# Minibinder mutations against a Dioscorea SKP1-like protein

The target was the SKP1-like protein of Dioscorea cayennensis subsp. rotundata.

Target sequence: MASMDAPEEVKKKKKKKKKKVNLISSDGQRFEVDVDLAEQSPIISTAVQQHDGDDPPTISINVSSEILPKIIDYWETHAQEEPESVRKKNELWDAEFVKMDTPLLAPVIMAANYLEMTELVDITCQRVADLIKGKTIEEMHEILGIENNLTKEEEDELRQQIPWAFQDDVPDEEPNA

Starting binder: MAKITAEQVANTALLIIKEGRPFRLAKKIKENPEYYAQWKELIDKRIKELSKEPGKEEQFLAANVLRHLLK

Predicted starting complex, target first:
Amino acid sequence: MASMDAPEEVKKKKKKKKKKVNLISSDGQRFEVDVDLAEQSPIISTAVQQHDGDDPPTISINVSSEILPKIIDYWETHAQEEPESVRKKNELWDAEFVKMDTPLLAPVIMAANYLEMTELVDITCQRVADLIKGKTIEEMHEILGIENNLTKEEEDELRQQIPWAFQDDVPDEEPNA
Amino acid sequence: MAKITAEQVANTALLIIKEGRPFRLAKKIKENPEYYAQWKELIDKRIKELSKEPGKEEQFLAANVLRHLLK
Repeated sequence: MASMDAPEEVKKKKKKKKKKVNLISSDGQRFEVDVDLAEQSPIISTAVQQHDGDDPPTISINVSSEILPKIIDYWETHAQEEPESVRKKNELWDAEFVKMDTPLLAPVIMAANYLEMTELVDITCQRVADLIKGKTIEEMHEILGIENNLTKEEEDELRQQIPWAFQDDVPDEEPNA
Repeated sequence: MAKITAEQVANTALLIIKEGRPFRLAKKIKENPEYYAQWKELIDKRIKELSKEPGKEEQFLAANVLRHLLK
């Protein structure tokens, strides 16, 4: 027998073709995501670029573990710049995506804005605008959970300062797109 | 005299959305170039502020909707 110690069991060599990032949700859950997908968020892209380690970077984000899977689904669908046929499929997917359970729309908008994902902000905000047109206050509360947390004094001040905004002199019609 | 603030812009958006008239406000702003320049700047500023401010989720949502409609 060779009389040597066999201490050459050094670290296993790592081979990675795809870089990963660990995203820590606001409630502390870890998600491992391909860097290429997560870099659709400029915030995450910048944080990854500032990391100089061999290990996957770990980045805390202000997105809950309930919402982050929906963001990841969006990233996976929009991962490639492709011919027009792929773009049209994404538009159809987006139209169904924003029909999510409506209580999730506000949290998704908040997450998308935080992540600087402007196209996601746009499609979700358009969905909100469509949902609220012509609704009563009660219906909007049931749909979006929005409450008016302004005091009467704050409301009265706005009506005095910006009276033109509250005048009912123009139809509530979406401008031509 | 009365300079509107970024906070007032988002609070106005909240009240108008609560009235179920999101497009009316956006249309009035877009039709006046001075309002358009002013409100786009203030809404962008307020959204950045609100992203760091707990307890203002309703204003944050309303501000984002208005910003979208002003595009």

All structures and outcomes described here were computed from models of the interface, not measured.

## Helices 2 and 4 of the binder

The first candidate carried E31K/L61I. Binder E31, in helix 2, had no steady target contact, while L61, in helix 4, packed against target A106 and I146. The pair was predicted to stabilize the complex and became the template, the design on which further mutations were made. I61 kept A106 and traded I146 for target I109, and K31 still lacked a steady contact. The β-branched side chain may have suited this nonpolar patch, though neither mutation was tested alone.

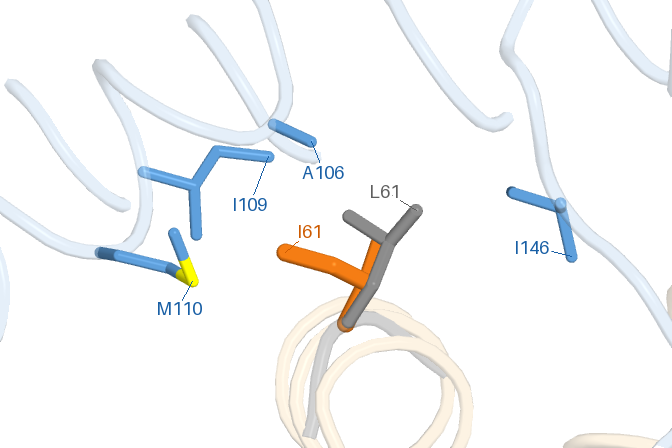
L61I beside target A106, I109, M110 and I146, with the old side chain gray, the new one orange and target residues blue. These views use one predicted model apiece and draw its polar contacts as dashes; a bond that most other predictions lack is treated as absent in the text.

P22A/R24E altered two helix 2 residues. P22 had rested on target A129, I132 and K133, and R24 had formed a salt bridge with target D168. This candidate was expected to be a much weaker binder. A22 only grazed I132, and E24 lay near target D169, so repulsion from this acidic loop plausibly contributed.

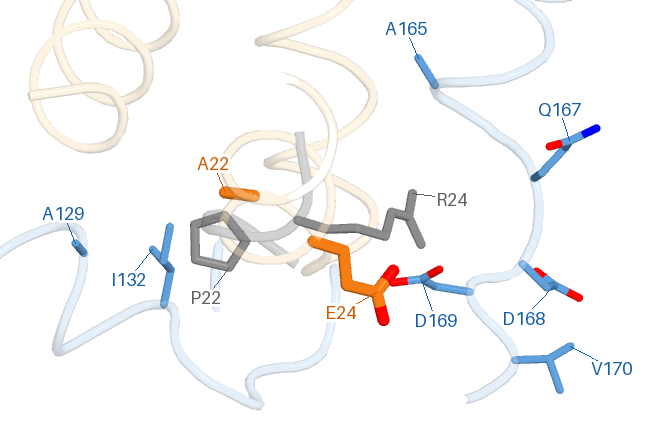
P22A/R24E with target A129, I132, D168, D169 and V170.

In I16M/K28E, the original isoleucine had touched target F166, while the lysine had paired with target D169 and hydrogen-bonded to the backbone of W164 and Q167. The mutations were expected to hurt. M16 retained F166, but E28 lost those polar bonds and faced D169 with a like charge, the likelier cause.

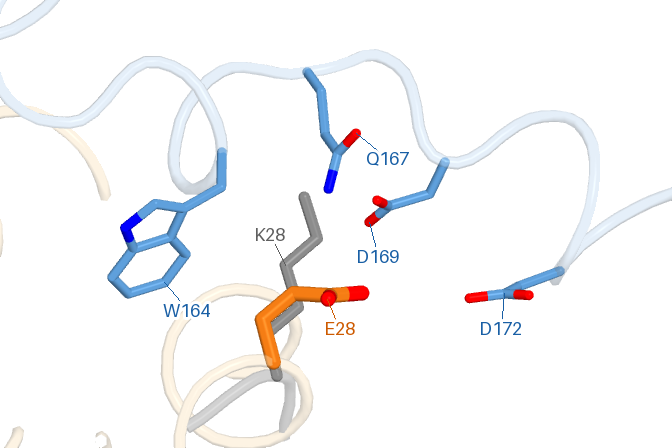
K28E near target W164, Q167 and D169, with the old binder laid onto the new pose.

## Contacts across helices 2, 3 and 4

Y35R replaced a helix 3 tyrosine that packed on target W164 and hydrogen-bonded to it. By the model, this candidate was less likely to bind. R35 kept the packing without the hydrogen bond, and may have been a poorer partner for the indole ring.

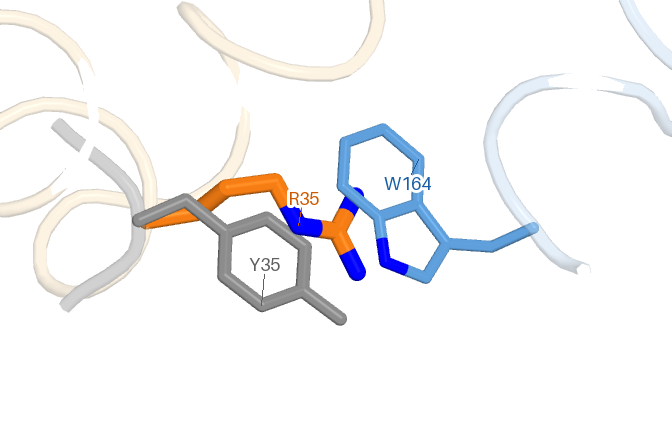
Y35R beside target W164.

Binder H68, in helix 4, lay against target D122, C125 and Q126, with hydrogen bonds to D122 and Q126. H68Q was predicted to destabilize the complex. Glutamine still touched C125 and Q126 but made neither bond, suggesting that its polar amide went uncompensated.

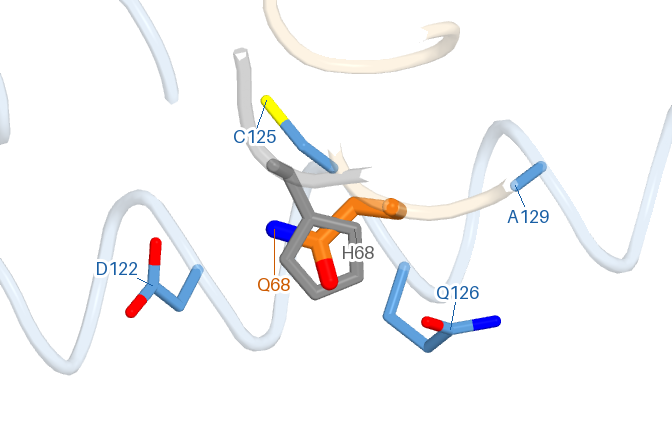
H68Q with target D122, C125 and Q126.

K30R changed a helix 2 lysine that touched target P175. A weaker binder was expected. R30 found no steady contact, and binder I17 and P22 lost packing elsewhere. Why so conservative a change had this effect was unclear.

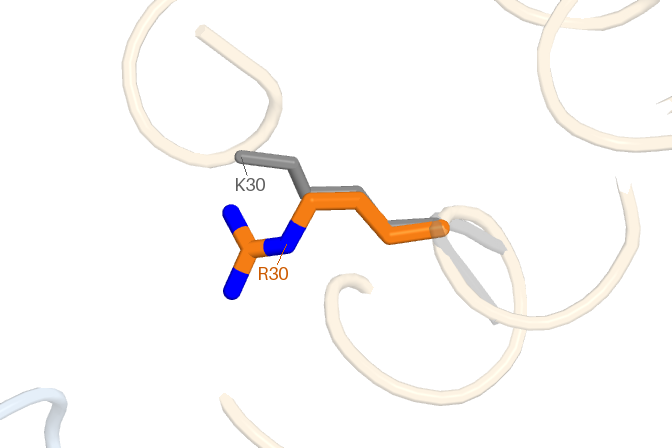
K30R, with the old binder laid onto the new pose and no target residue close enough to draw.

F23M/V65A combined changes in helices 2 and 4. F23 had spanned target A129, K133 and D172 through P175, and V65 had packed on target C125 and V128. The combination was expected to help and became the template. M23 kept most of the phenylalanine's contacts, while A65 lightly touched C125, V128, A129 and I132. Less bulk may have let the binder settle against the target helix, although the two contributions were not separated.

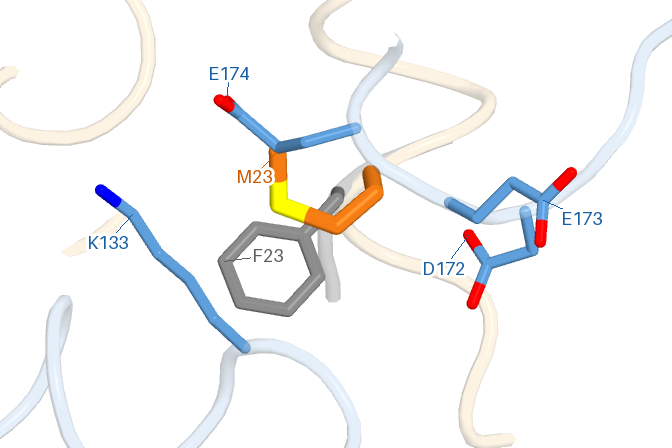
F23M with target K133, D172, E173 and E174, the old binder laid onto the new pose.

Y35F/A65E removed the hydroxyl from the tyrosine on target W164 and replaced the alanine near target V128. The complex was predicted to be strongly destabilized. F35 still packed on W164, whereas E65 pressed against target C125, V128 and A129. Despite a hydrogen bond to the A129 backbone, a carboxylate in this largely nonpolar site was probably costly.

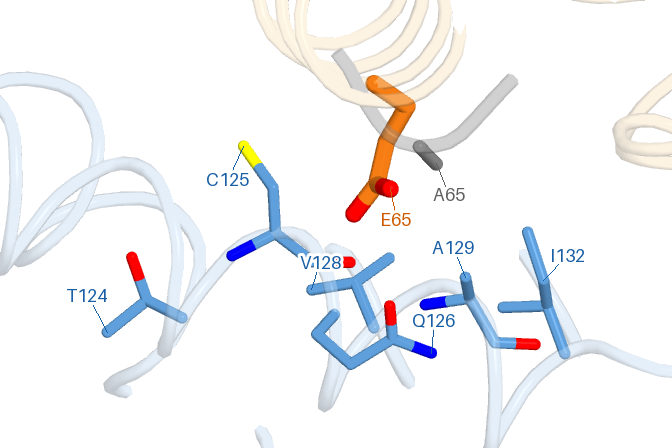
A65E among target C125, V128, A129 and I132.

M23F/I61L restored two starting residues. M23 had contacted target K133 and D172 through E174, and I61 had reached target A106, I109, M110 and V128. The model made this candidate far less likely to bind. F23 matched the methionine's contacts, but L61 lost M110 and V128. This was consistent with isoleucine filling the patch better, without ruling out an effect at position 23.

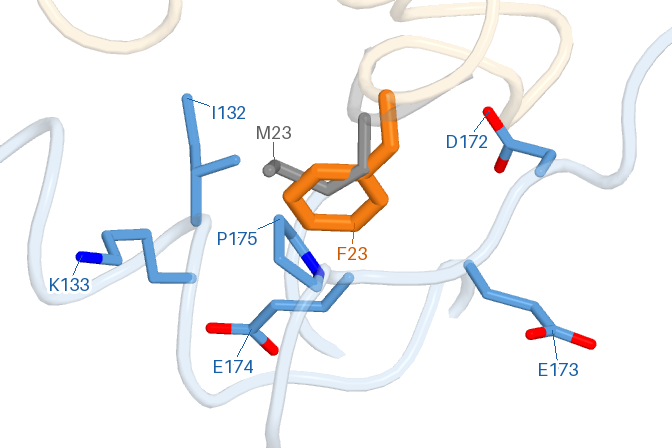
M23F beside target K133, D172, E173 and E174.

## Helices 1 and 4 and the start of helix 2

In N11E/F60Y, the helix 1 asparagine had touched target L150, and the helix 4 phenylalanine had packed on target I109, M110, N113 and V121. Predicted stability was essentially unchanged, and the template was kept. E11 stayed on L150, while Y60 gained a hydrogen bond to N113 and lost V121, perhaps an even exchange.

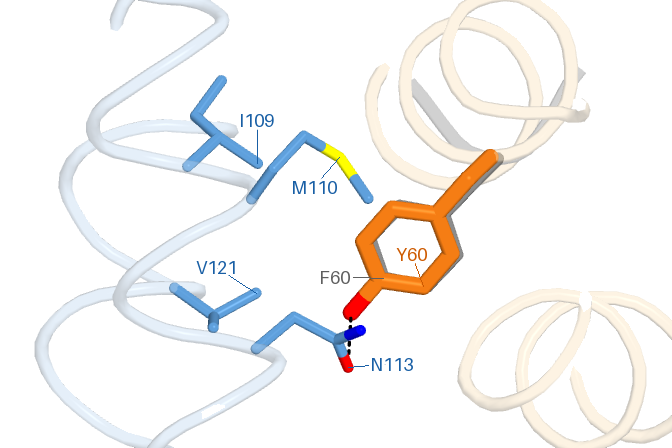
F60Y with target I109, M110, N113 and V121.

P22G, tested alone, removed a proline ring that packed on target I132. The candidate was expected to be a stronger binder and became the template. G22 only brushed target I132 and D172, but in helix 1, binder L14 gained target L144, I16 gained A165, and K18 formed a backbone hydrogen bond with H141. Glycine's small size and backbone freedom may have allowed that helix to seat more closely.

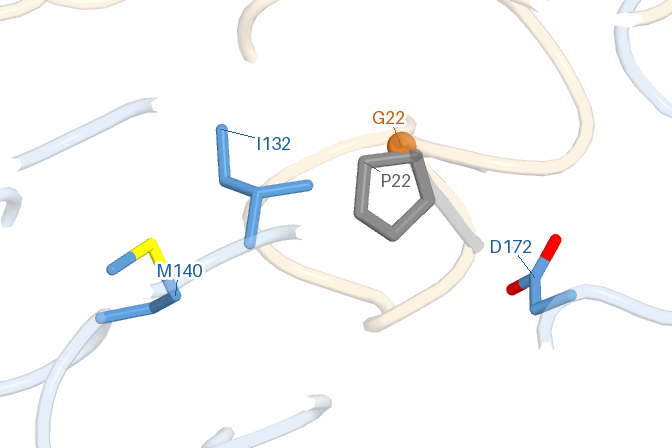
P22G near target I132, M140 and D172.

## Contacts with the target's C-terminal region

R24T/Y35K replaced an arginine salt-bridged to target D168 and D172, along with the tyrosine bonded to target W164. The pair was expected neither to help nor to hurt. T24 scarcely reached target D169, and K35 packed on W164 without a hydrogen bond. The contacts did not explain this tolerance, but the arginine's salt bridges appeared dispensable in this combination.

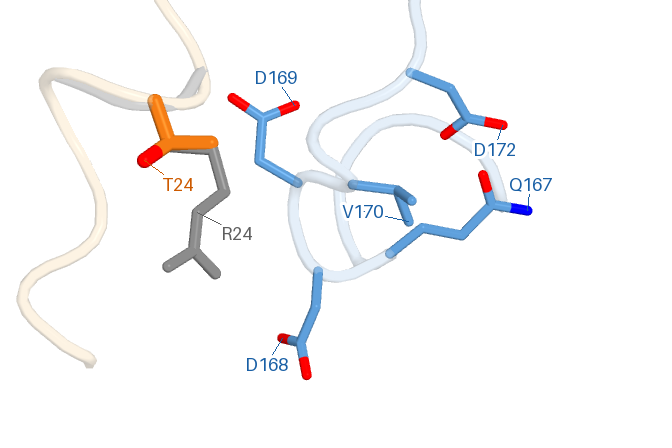
R24T beside target D168, D169, V170 and D172.

I16A/W39F shortened two side chains. I16 had lain on target A165 and F166, and W39, in helix 3, on target I162 and W164. The candidate was about as likely to bind as the template, by the model. A16 had no steady contact and F39 kept only W164, so the remaining aromatic contact may have sufficed.

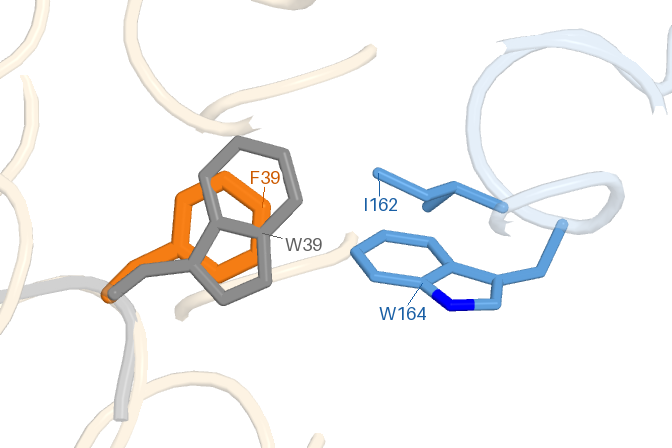
W39F with target I162 and W164.

## Positions around the binder's helical bundle

Before N11A/A65M, the asparagine touched target L150 and the alanine touched target V128. These mutations were expected to hurt substantially. A11 kept L150, while M65 extended to target A129 and I132, and binder I61 lost its contact with V128. As with glutamate, a long side chain at position 65 may have crowded the interface.

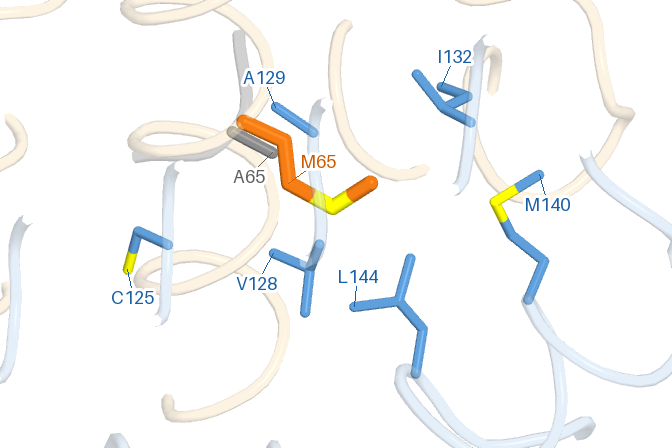
A65M among target C125, V128, A129 and I132.

A37K changed a helix 3 position with no steady target contact. No appreciable change in stability was predicted. The lysine likewise stayed clear of the target, which probably explained the result.

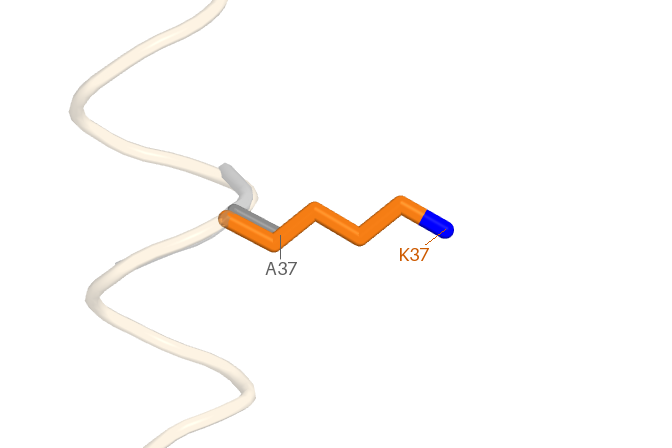
A37K, with no target residue close enough to draw.

H68L replaced the histidine that hydrogen-bonded to target D122 and Q126. Expected binding strength remained about the same. L68 packed on target C125 and Q126, and binder R67 gained a salt bridge to D122. Because leucine and glutamine both lost the hydrogen bonds, nonpolar packing or the new salt bridge may have compensated here.

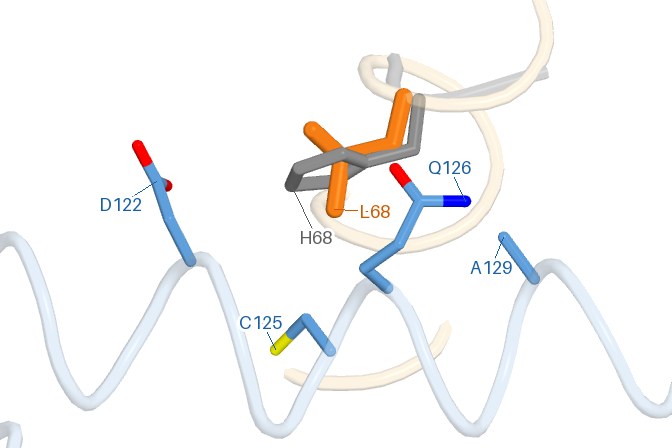
H68L beside target D122, C125 and Q126.

Y35N/K71H altered the tyrosine on target W164 and the terminal lysine, which only skimmed target D122 and Q126. The pair was predicted to leave stability much as it was. N35 still touched W164, and H71 had no steady contact. Why asparagine and lysine were tolerated at position 35 in paired mutations, when arginine alone was not, remained unexplained.

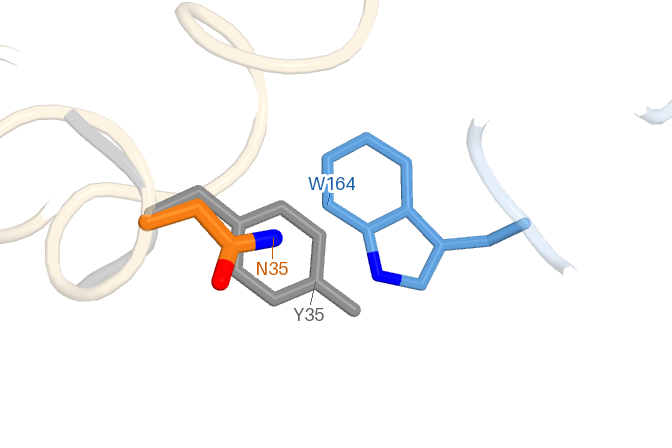
Y35N beside target W164.

N11I/W39L changed the asparagine on target L150 and the tryptophan on target I162 and W164. A far weaker binder was expected. The pose shifted: I11 moved to target N148, L39 barely reached I162 and W164, and binder I4, Q8 and L14 lost their packing. Loss of the aromatic ring, β-branching at position 11, or both could have been responsible.

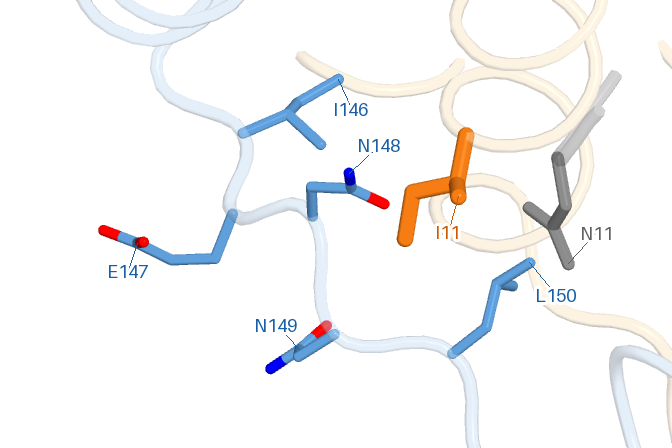
N11I near target N148, N149 and L150, with the old binder laid onto the new pose.

## The interface as a whole

The best design carried P22G/F23M/E31K/L61I/V65A. It had a confidently modelled interface and was expected to be a much stronger binder than the starting design.

Final binder: MAKITAEQVANTALLIIKEGRGMRLAKKIKKNPEYYAQWKELIDKRIKELSKEPGKEEQFIAANALRHLLK

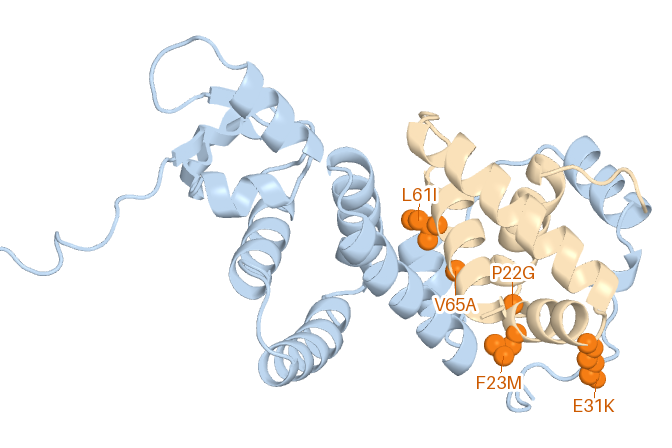
The final complex, with the target pale blue, the binder pale orange and side chains differing from the start shown as orange spheres.

The predictions favored a closely fitted, largely nonpolar face on binder helix 4. Position 60 took an aromatic ring against target I109 and M110, isoleucine at 61 reached A106 through V128, and alanine at 65 sat against V128. At binder position 68, histidine or leucine was preferred to glutamine. At the start of helix 2, the model favored glycine at 22, with methionine at 23 against target I132 and K133.

Binder helix 1 covered target L144, L150 and F166 with L14, L15 and I17, although these positions were not varied. Target W164 was enclosed by binder L25, K28, I29, Y35 and W39, with tryptophan or phenylalanine accepted at 39. Beside the target's acidic loop, the predictions favored keeping lysine at binder position 28 and tolerated arginine or threonine at 24.

The predictions argued against glutamate at binder positions 24 and 28, long side chains at 65 and leucine at 39, though each was tested only alongside another mutation. Arginine at 30 or 35 was disfavored on its own.